A modeled antibody against a chalcone isomerase family protein

The residue that stands out at this site is a lysine, held on a loop between an aspartate and a second lysine, beside strands rich in greasy and aromatic side chains. It belongs to a chalcone isomerase family protein from Pseudoalteromonas, and the binder is an antibody Fv with a heavy chain (HC) and a light chain (LC). All the structures and binding outcomes here are calculated, not measured, and only experiments could confirm them.

Target sequence: MTYLFWDVYDASLYAPQGVYSQDQPFVLALRYLRELDGKEIAKRSLKEIEKQGITNSSQGERWLAEMEKIFPNVSKGTMLFGVRTPEGTTQFYQDKKLIGEVKDSEFTTRFFNIWLGEKTSEPAMRTELLGLK

Starting binder, HC then LC: VH: DVQLQESGPSLVKPSQTLSLTCSVTGDSVSSFFTSWIRKFPGNRLEYMGYVLGPGLTIYNPSLKSRISITRDTSKNQYYLDLNSVTTEDTATYYCANTDETYWGQGTLVTVSA VL: DIVLTQSPATLSVTPGNSVSLSCRASQSFDSELHWYQQKSHESPRLLIKFTDQLASGIPSRFSGSGSGTDFTLSINSVETEDFGMYFCQQDDFFSSTFGGGTKLEIK

Predicted complex (target, then binder):
Amino acid sequence: MTYLFWDVYDASLYAPQGVYSQDQPFVLALRYLRELDGKEIAKRSLKEIEKQGITNSSQGERWLAEMEKIFPNVSKGTMLFGVRTPEGTTQFYQDKKLIGEVKDSEFTTRFFNIWLGEKTSEPAMRTELLGLK
Amino acid sequence: DVQLQESGPSLVKPSQTLSLTCSVTGDSVSSFFTSWIRKFPGNRLEYMGYVLGPGLTIYNPSLKSRISITRDTSKNQYYLDLNSVTTEDTATYYCANTDETYWGQGTLVTVSA
Amino acid sequence: DIVLTQSPATLSVTPGNSVSLSCRASQSFDSELHWYQQKSHESPRLLIKFTDQLASGIPSRFSGSGSGTDFTLSINSVETEDFGMYFCQQDDFFSSTFGGGTKLEIK
Repeated sequence: MTYLFWDVYDASLYAPQGVYSQDQPFVLALRYLRELDGKEIAKRSLKEIEKQGITNSSQGERWLAEMEKIFPNVSKGTMLFGVRTPEGTTQFYQDKKLIGEVKDSEFTTRFFNIWLGEKTSEPAMRTELLGLK
Repeated sequence: DVQLQESGPSLVKPSQTLSLTCSVTGDSVSSFFTSWIRKFPGNRLEYMGYVLGPGLTIYNPSLKSRISITRDTSKNQYYLDLNSVTTEDTATYYCANTDETYWGQGTLVTVSA
Repeated sequence: DIVLTQSPATLSVTPGNSVSLSCRASQSFDSELHWYQQKSHESPRLLIKFTDQLASGIPSRFSGSGSGTDFTLSINSVETEDFGMYFCQQDDFFSSTFGGGTKLEIK
């Protein structure tokens, strides 16, 4: 991989059930290794979502706007947590404080599939996050 | 200003369940990671677990088989249950909020026959 | 798991002198390191967050430093109200570990 998520952050996954399932709650935590603008994080996230499949333009615009509203600028050491809630929504936390929620189940599936889906740009990270070795 | 207050019994018999309540004012239990921490005789501190706003829990692996942390958002409270206690669970129990900036007063729970 | 070793276990100091308390990690980490004070019969009180950031309401005689595996809490000109226990805490993605503490006592 010429550009890897590993160059941007460390990641860890917590599944309360002991095993990851996209239909169950979980927490994905990212600790950033460099400074990034929140709007650039949002744009990159949408691009990774679009690699998974078709996203119509109004859906993509809505998701980008939500992420741009929620995502902070980060610096080295910043921790962001993404929580797949029991209701199938996405809550975001910075420094263990809630900073926003996207109440959209398709967004939630597609967003976490950036890291956890079979079409991820970083299959090695997916393997580690899911404990598949 | 966030305030936390622990409540519950001060004496529990071995093999029973230790049950505590944390009452929170000044913020919502659903807005932060909230946690239980205990201090053993001899001043050793141990985190026990967190509960997130939507009710998800993250437990210290050493306690995972015995611990349950729950919440009631309508009462703005969260709860600790620790099953099958022994005298080694004697400690002062604290609840704490986000980044452990705010701690309750702590409540001493003695496990004794 | 990361083990935090605080030294010394007990530190005796005359008020007005300055001290440094050590916290050493068993391995390097990128997570946050925090310092707490606990006086007798009180709850822990956050002093320093994120290695070197003074918590709200904490006197400026307290400071923190360090990186990698070695972290230090410094108290410049110790006052009588500073006596008590001091703990370091490592915060990671989904867990938290405390050091064994240092008792700061008079003399």

Residues are numbered sequentially along each chain, not by an antibody scheme. The lysine is target Lys96. In the starting model, HC Phe33 and Tyr50 pack on it and LC Asp91 forms a salt bridge with it. HC Leu52, Pro54 and Leu56 cover target Val83, Pro86 and their neighbors, while LC Phe93 and Phe94 lie over the strands from Asp10 to Tyr14 and Val27 to Arg31. Each design below changes the reference, meaning the best binder so far.

The first design puts leucine in place of HC Ile58, a CDR-H2 residue that packs on target Tyr14. Of the two, the reference is the better predicted binder, by a wide margin, and it stays. The model finds no reliable placement for the variant, so there are no new contacts to read. Leucine is as greasy as isoleucine and differs only in where it branches, so the size of the drop remains unexplained.

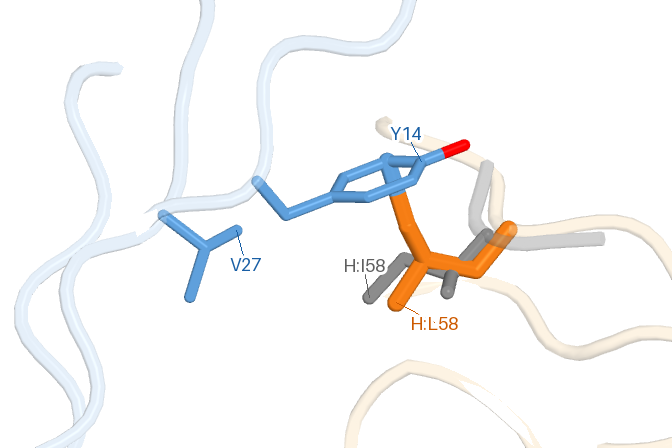
Close-up of leucine (orange) in place of HC Ile58 (gray), with target Tyr14 and Val27 in blue. Here and below, any dashes link polar atoms that lie close in one sampled model; the text goes by what most predictions agree on, which may be fewer bonds.

Next comes glycine in place of HC Thr98, in CDR-H3, where the threonine packs on target Lys96. With this replacement, binding to the target rises, per the model, and glycine is carried forward. Gly98 only grazes Lys96, so a contact is lost rather than gained. Perhaps the smaller residue relieves crowding around the lysine.

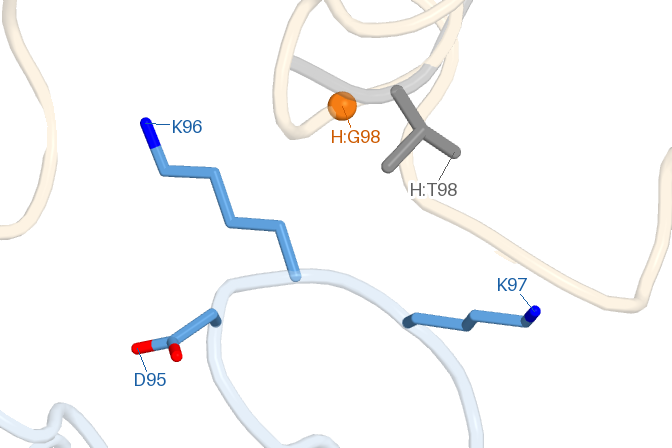
Close-up of glycine in place of HC Thr98, with target Asp95, Lys96 and Lys97.

The following design has valine in place of HC Gly53, a CDR-H2 residue whose backbone hydrogen-bonds to target Tyr93. Grafting valine onto the reference is predicted to loosen its grip on the target, and the reference stands. The whole pose shifts. Val53 packs on target Pro86 and LC Asp30 gains a salt bridge with target Arg31, but the bond to Tyr93 disappears, as do HC Phe33's backbone pairing with Lys96 and its packing on Phe81. A likely reason is that glycine leaves room here that a side chain takes up.

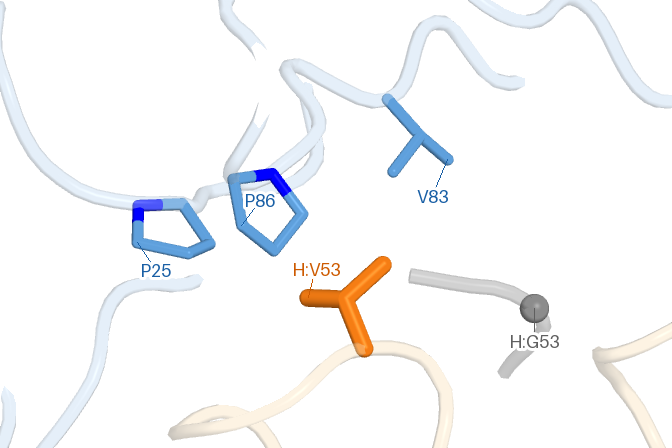
Close-up of valine in place of HC Gly53, the old binder laid onto the new pose, with target Pro25, Val83 and Pro86.

On the light chain, serine goes in place of Asp30 in CDR-L1. The aspartate packs on target Lys76 but also sits near target Asp10, a like charge. Here is what serine does to this binder: it keeps the computed affinity about the same, and the reference is unchanged. Ser30 hydrogen-bonds to target Arg31. Losing a repulsion may be offset by losing a negative charge that suits the nearby lysine.

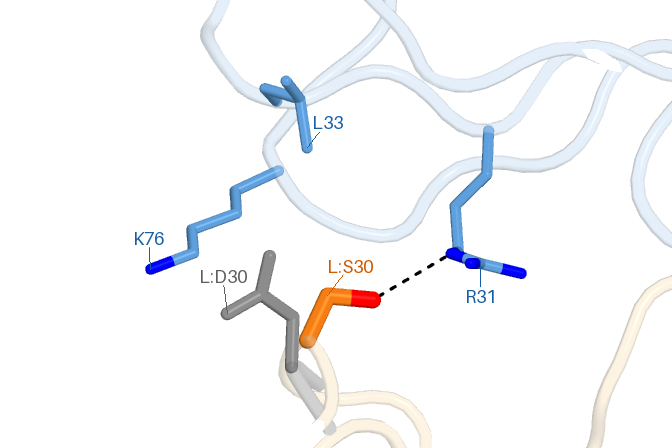
Close-up of serine in place of LC Asp30, with target Arg31, Leu33 and Lys76.

A fourfold design combines histidine in place of HC Tyr50, leucine in place of HC Ile58, asparagine in place of HC Asp99 and glutamate in place of LC Asp91. Tyr50 hydrogen-bonds to and packs on target Lys96, Ile58 packs on Tyr14, Asp99 grazes Asp95 and Lys96, and Asp91 holds a salt bridge with Lys96. Of the two, neither is clearly the better predicted binder, so the reference stays. His50, Leu58 and Glu91 keep their predecessors' contacts, and Asn99 now packs on Asp95. Glutamate retains the negative charge facing Lys96, which may help explain the even result.

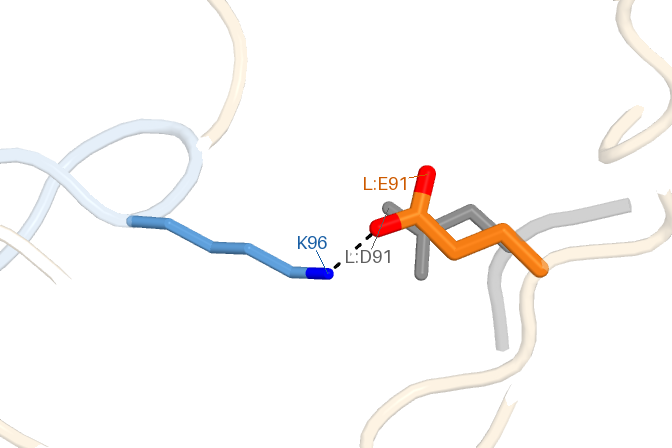
Close-up of glutamate in place of LC Asp91, with target Lys96.

Another group has arginine in place of HC Phe32, lysine in place of HC Gly53, serine in place of HC Leu56 and threonine in place of LC Ser31. Phe32 packs on target Lys97, Gly53 offers its backbone to Tyr93, Leu56 packs on Pro16, Pro25 and Pro86, and Ser31 lightly touches Lys76 and Gly77. With all four, predicted binding drops sharply, and none is kept. The binder adopts a different pose: Arg32 faces the like charge of Lys97, Lys53 and Ser56 both reach target Glu101, and Thr31 packs on Met79 and Phe81. Trading greasy Leu56 for a small polar residue and setting arginine near a lysine both look unfavorable, though the group cannot say which matters more.

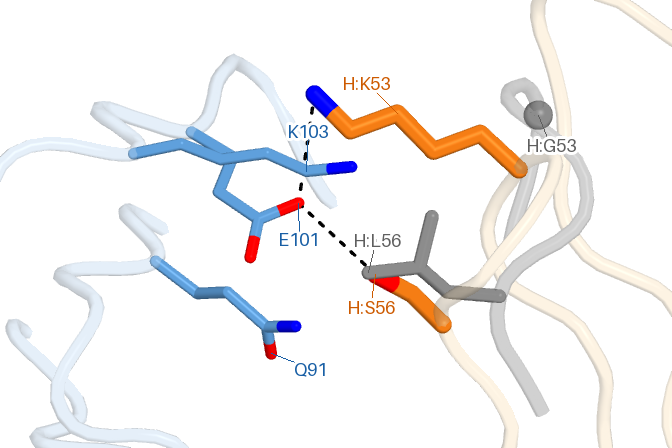
Close-up of serine in place of HC Leu56 and lysine in place of HC Gly53, the old binder laid onto the new pose, with target Gln91, Glu101 and Lys103.

The next design has glutamate in place of HC Phe33, the CDR-H1 residue that packs on target Phe81, Tyr93 and Lys96 and pairs with Lys96 through its backbone. Grafting glutamate onto the reference is predicted to loosen its grip severely, and phenylalanine stays. No dependable pose emerges. Glutamate could in principle attract Lys96, but it brings a charge to a place lined by two aromatic residues, which probably costs more.

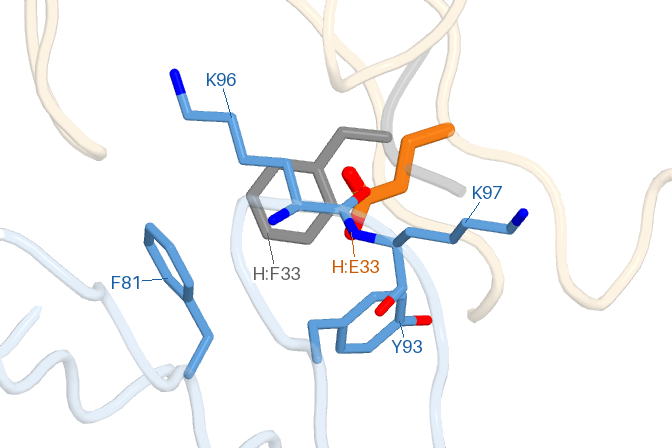
Close-up of glutamate in place of HC Phe33, the variant laid onto the earlier design's pose, with target Phe81, Tyr93, Lys96 and Lys97.

Four replacements follow together: glycine for HC Ser30, aspartate for HC Thr57, valine for HC Ile58 and asparagine for LC Asp92. Ser30 brushes target Tyr93 and Leu98, Thr57 hydrogen-bonds to Tyr14 through its backbone, Ile58 packs on Tyr14, and Asp92 forms a salt bridge with Arg31. Here is what the set does to this binder: it lowers the modeled affinity greatly, and the reference stands. Asp57, Val58 and Asn92 make no lasting contact with the target, and HC Gly53 also loses its bond to Tyr93. Uncharged asparagine cannot replace the salt bridge to Arg31, but the four effects cannot be separated.

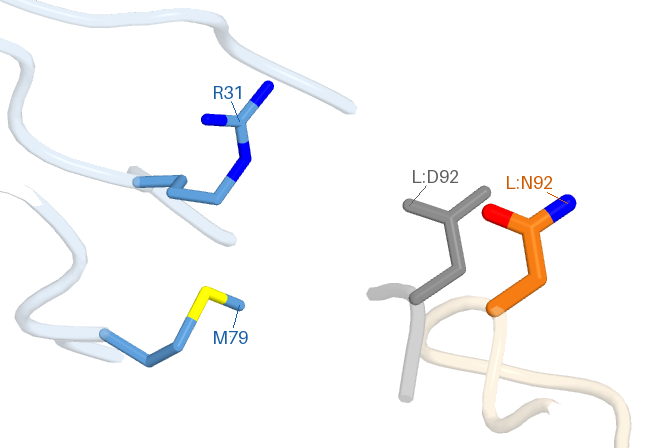
Close-up of asparagine in place of LC Asp92, with target Arg31 and Met79.

A single replacement puts asparagine in place of HC Ser31, a CDR-H1 residue whose backbone pairs with that of target Leu98. Of the two, the asparagine variant is the better predicted binder, and it becomes the reference. The backbone pairing is the same as before and no new contact appears, so the contacts do not explain the gain.

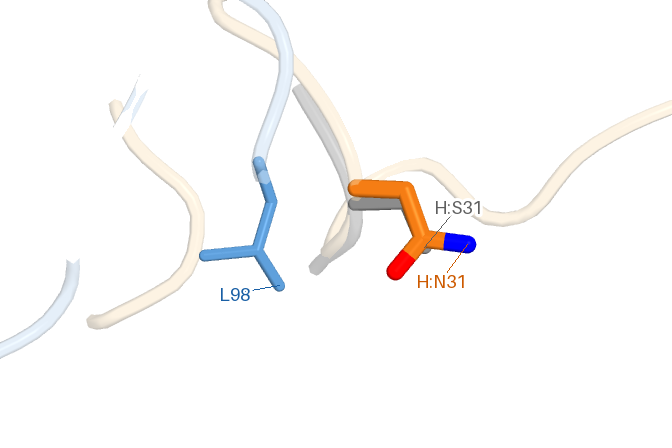
Close-up of asparagine in place of HC Ser31, with target Leu98.

In CDR-H2, valine now takes the place of HC Leu52, which packs on target Val83. With valine there, predicted binding drops, and leucine remains. Val52 touches both Val27 and Val83, so the number of neighbors is not the problem. The shorter side chain may simply fill the space less well.

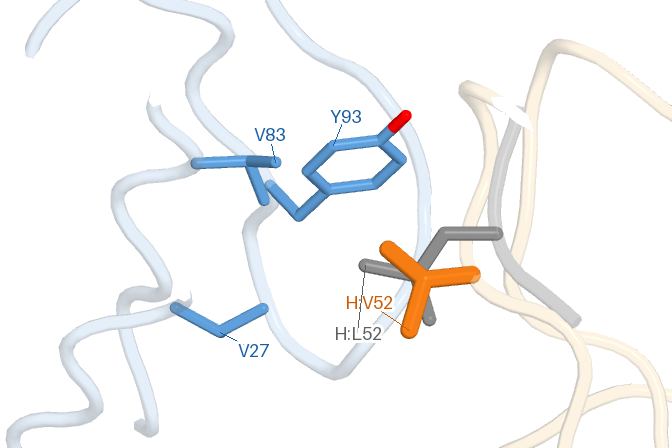
Close-up of valine in place of HC Leu52, with target Val27, Val83 and Tyr93.

Tryptophan is then placed at HC Phe32, which packs on target Lys97. Grafting it onto the reference leaves the expected grip on the target about unchanged, and phenylalanine is retained. Trp32 packs on Lys97 as well, which fits one large aromatic residue standing in for another.

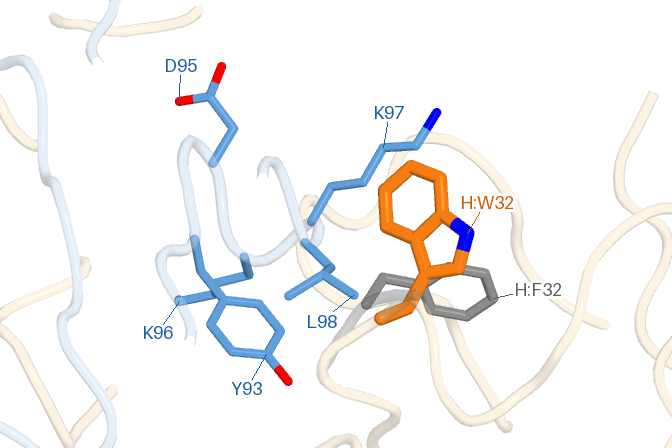
Close-up of tryptophan in place of HC Phe32, with target Tyr93, Asp95, Lys96, Lys97 and Leu98.

Another combination has aspartate in place of HC Ser30, arginine in place of HC Leu56, glutamate in place of HC Asp99 and arginine in place of LC Phe50. Leu56 packs on target Pro16, Pro25, Phe26 and Pro86; the other three make only light contact, Ser30 with Tyr93 and Leu98, Asp99 with Asp95, and Phe50 with Gly77. Here is what the group does to this binder: it lowers the computed affinity greatly, and nothing is carried forward. The model offers no trustworthy pose. Arginine's charge is a poor match for the greasy patch under Leu56, a plausible contributor that this group cannot isolate.

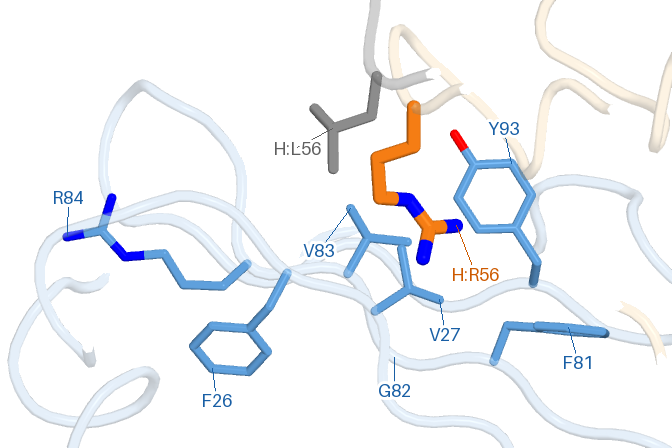
Close-up of arginine in place of HC Leu56, the variant laid onto the earlier design's pose, with target Phe26, Val27, Phe81, Gly82, Val83, Arg84 and Tyr93.

The next group has isoleucine in place of HC Pro54, serine in place of HC Asp99, threonine in place of LC Ser31 and glutamate in place of LC Phe50. Pro54 packs on target Thr85 and Gln91, while Asp99 grazes Asp95, Ser31 grazes Lys76 and Gly77, and Phe50 grazes Gly77. Of the two, neither is predicted to bind appreciably better, and the reference stays. Ile54 packs on Thr85 and Pro86, Thr31 packs on Lys76, and Ser99 and Glu50 still touch only lightly. Isoleucine keeps a greasy surface at position 54, which may be why the group is tolerated.

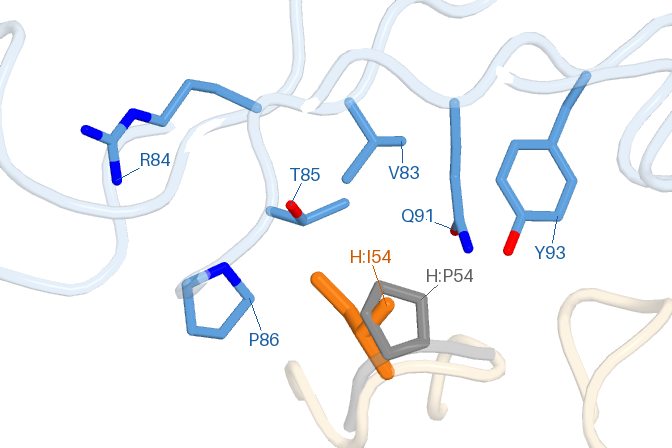
Close-up of isoleucine in place of HC Pro54, with target Val83, Arg84, Thr85, Pro86, Gln91 and Tyr93.

Histidine returns in place of HC Tyr50, this time alone. In the current reference, Tyr50 makes only slight contact with target Lys96. With histidine, predicted binding drops, and tyrosine is kept. His50 touches Lys96 just as lightly, so the contacts do not account for the loss. In the earlier group containing this replacement, its cost may have been masked by the other three.

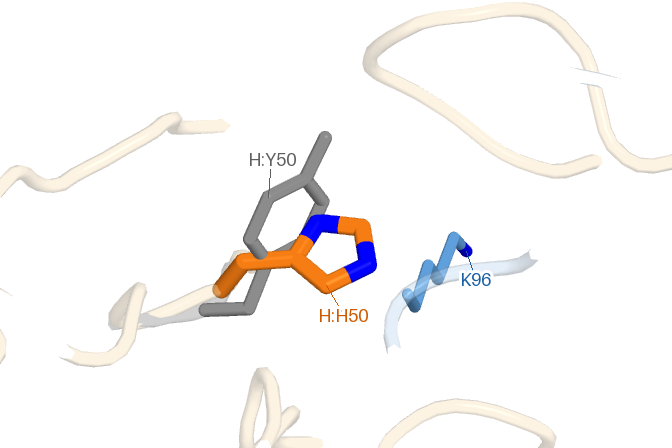
Close-up of histidine in place of HC Tyr50, with target Lys96.

A further group puts threonine in place of HC Ser30, isoleucine in place of HC Leu56, asparagine in place of LC Asp91 and tyrosine in place of LC Asp92. Ser30 brushes target Tyr93 and Leu98, Leu56 packs on Pro16, Pro25, Phe26 and Pro86, and the two aspartates form salt bridges with Lys96 and Arg31 respectively. Grafting the group onto the reference improves its predicted grip on the target, and all four are carried forward. Thr30 touches the same residues, Ile56 packs on Pro25 and Pro86, Asn91 hydrogen-bonds to Lys96, and Tyr92 packs on Arg31. The backbone bond to Tyr14 passes from HC Thr57 to Tyr59. An aromatic ring can pack well against arginine, which may offset the lost salt bridge, but the gain belongs to the group.

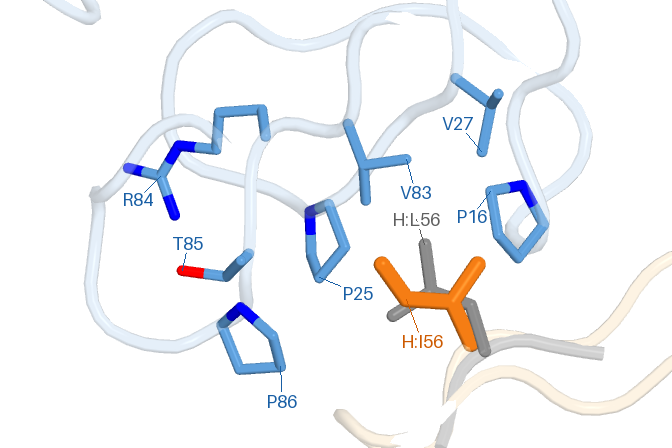
Close-up of isoleucine in place of HC Leu56, with target Pro16, Pro25, Val27, Val83, Arg84, Thr85 and Pro86.

Tyrosine is next placed at HC Phe32, which in this reference lightly touches target Tyr93, Lys96, Lys97 and Leu98. Here is what it does to this binder: it lowers the modeled affinity, and phenylalanine stays. Tyr32 packs on Lys97, yet HC Ile56 loses Pro86 and HC Tyr59 loses its backbone bond to Tyr14. The added hydroxyl may be unwelcome, since tryptophan, without one, was tolerated here in an earlier reference.

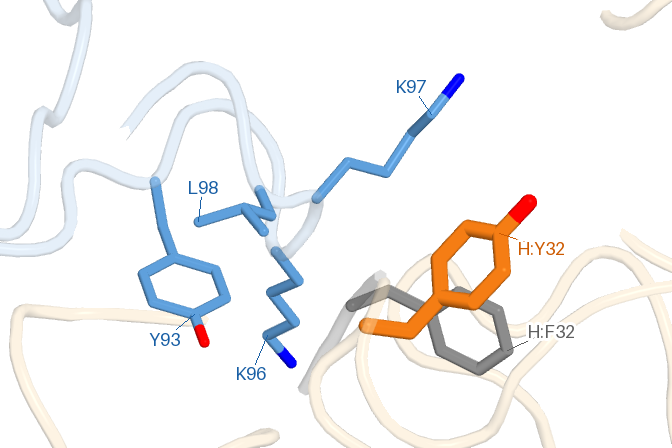
Close-up of tyrosine in place of HC Phe32, with target Tyr93, Lys96, Lys97 and Leu98.

Arginine is now tried in place of HC Gly98, which grazes target Lys96. Of the two, the reference is by far the better predicted binder, and glycine remains. Arg98 also just grazes Lys96. HC Gly53 regains its backbone bond to Tyr93, but Ile56 loses Pro86 and Tyr59 loses Tyr14. A bulky positive side chain beside a lysine is a likely cause.

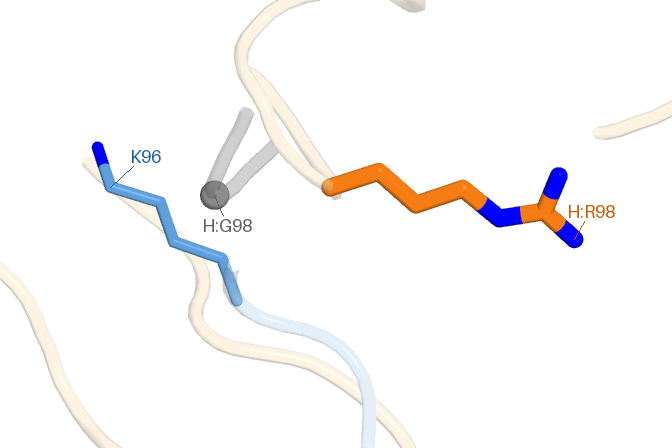
Close-up of arginine in place of HC Gly98, with target Lys96.

The overall best is therefore the reference with threonine, asparagine, isoleucine and glycine at HC 30, 31, 56 and 98, and asparagine and tyrosine at LC 91 and 92. It is predicted to bind far better than the starting antibody.

Best binder, HC then LC: VH: DVQLQESGPSLVKPSQTLSLTCSVTGDSVTNFFTSWIRKFPGNRLEYMGYVLGPGITIYNPSLKSRISITRDTSKNQYYLDLNSVTTEDTATYYCANGDETYWGQGTLVTVSA VL: DIVLTQSPATLSVTPGNSVSLSCRASQSFDSELHWYQQKSHESPRLLIKFTDQLASGIPSRFSGSGSGTDFTLSINSVETEDFGMYFCQQNYFFSSTFGGGTKLEIK

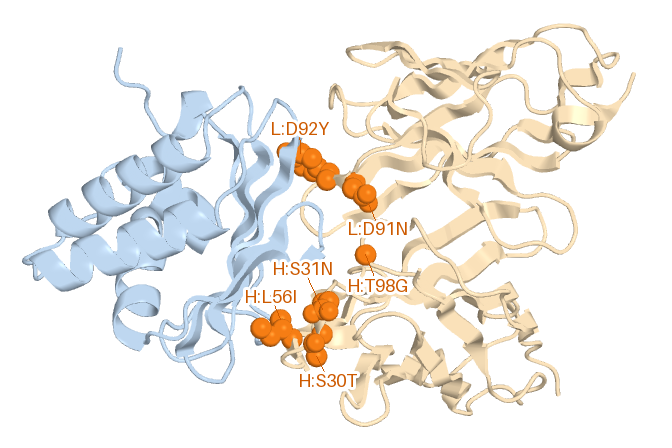
The whole final complex, target in pale blue and binder in pale orange, with the side chains that differ from the start as orange spheres.

What this target wants, as far as the predictions go, is an aromatic and greasy surface with polar groups placed around its lysines and Arg31. At HC 33 they favor phenylalanine over glutamate, against target Phe81, Tyr93 and Lys96. At HC 32 they favor phenylalanine or tryptophan over tyrosine, and arginine appears only in a group that fares badly. HC 50 prefers tyrosine to histidine when tested alone.

In CDR-H2, leucine is favored over valine at HC 52, and glycine over valine at HC 53. HC 56 seems to need a greasy side chain against Pro25 and Pro86: isoleucine belongs to a favorable group, serine and arginine to poor ones. Isoleucine is the safest choice at HC 58, since leucine does badly alone but is tolerated in a group. Glycine suits HC 98, and asparagine suits HC 31 for reasons the contacts do not show.

On the light chain, position 91 should offer Lys96 a polar or acidic partner; aspartate, glutamate and asparagine all keep that contact. Tyrosine at LC 92 looks promising against Arg31, though it was tested only within a group. LC Phe93 and Phe94 cover much of the strand surface but were never varied, so their importance is inferred from contacts alone. The predictions advise most clearly against adding positive charge beside Lys96, putting a charged residue in the aromatic pocket at HC 33, and filling the space left by HC Gly53.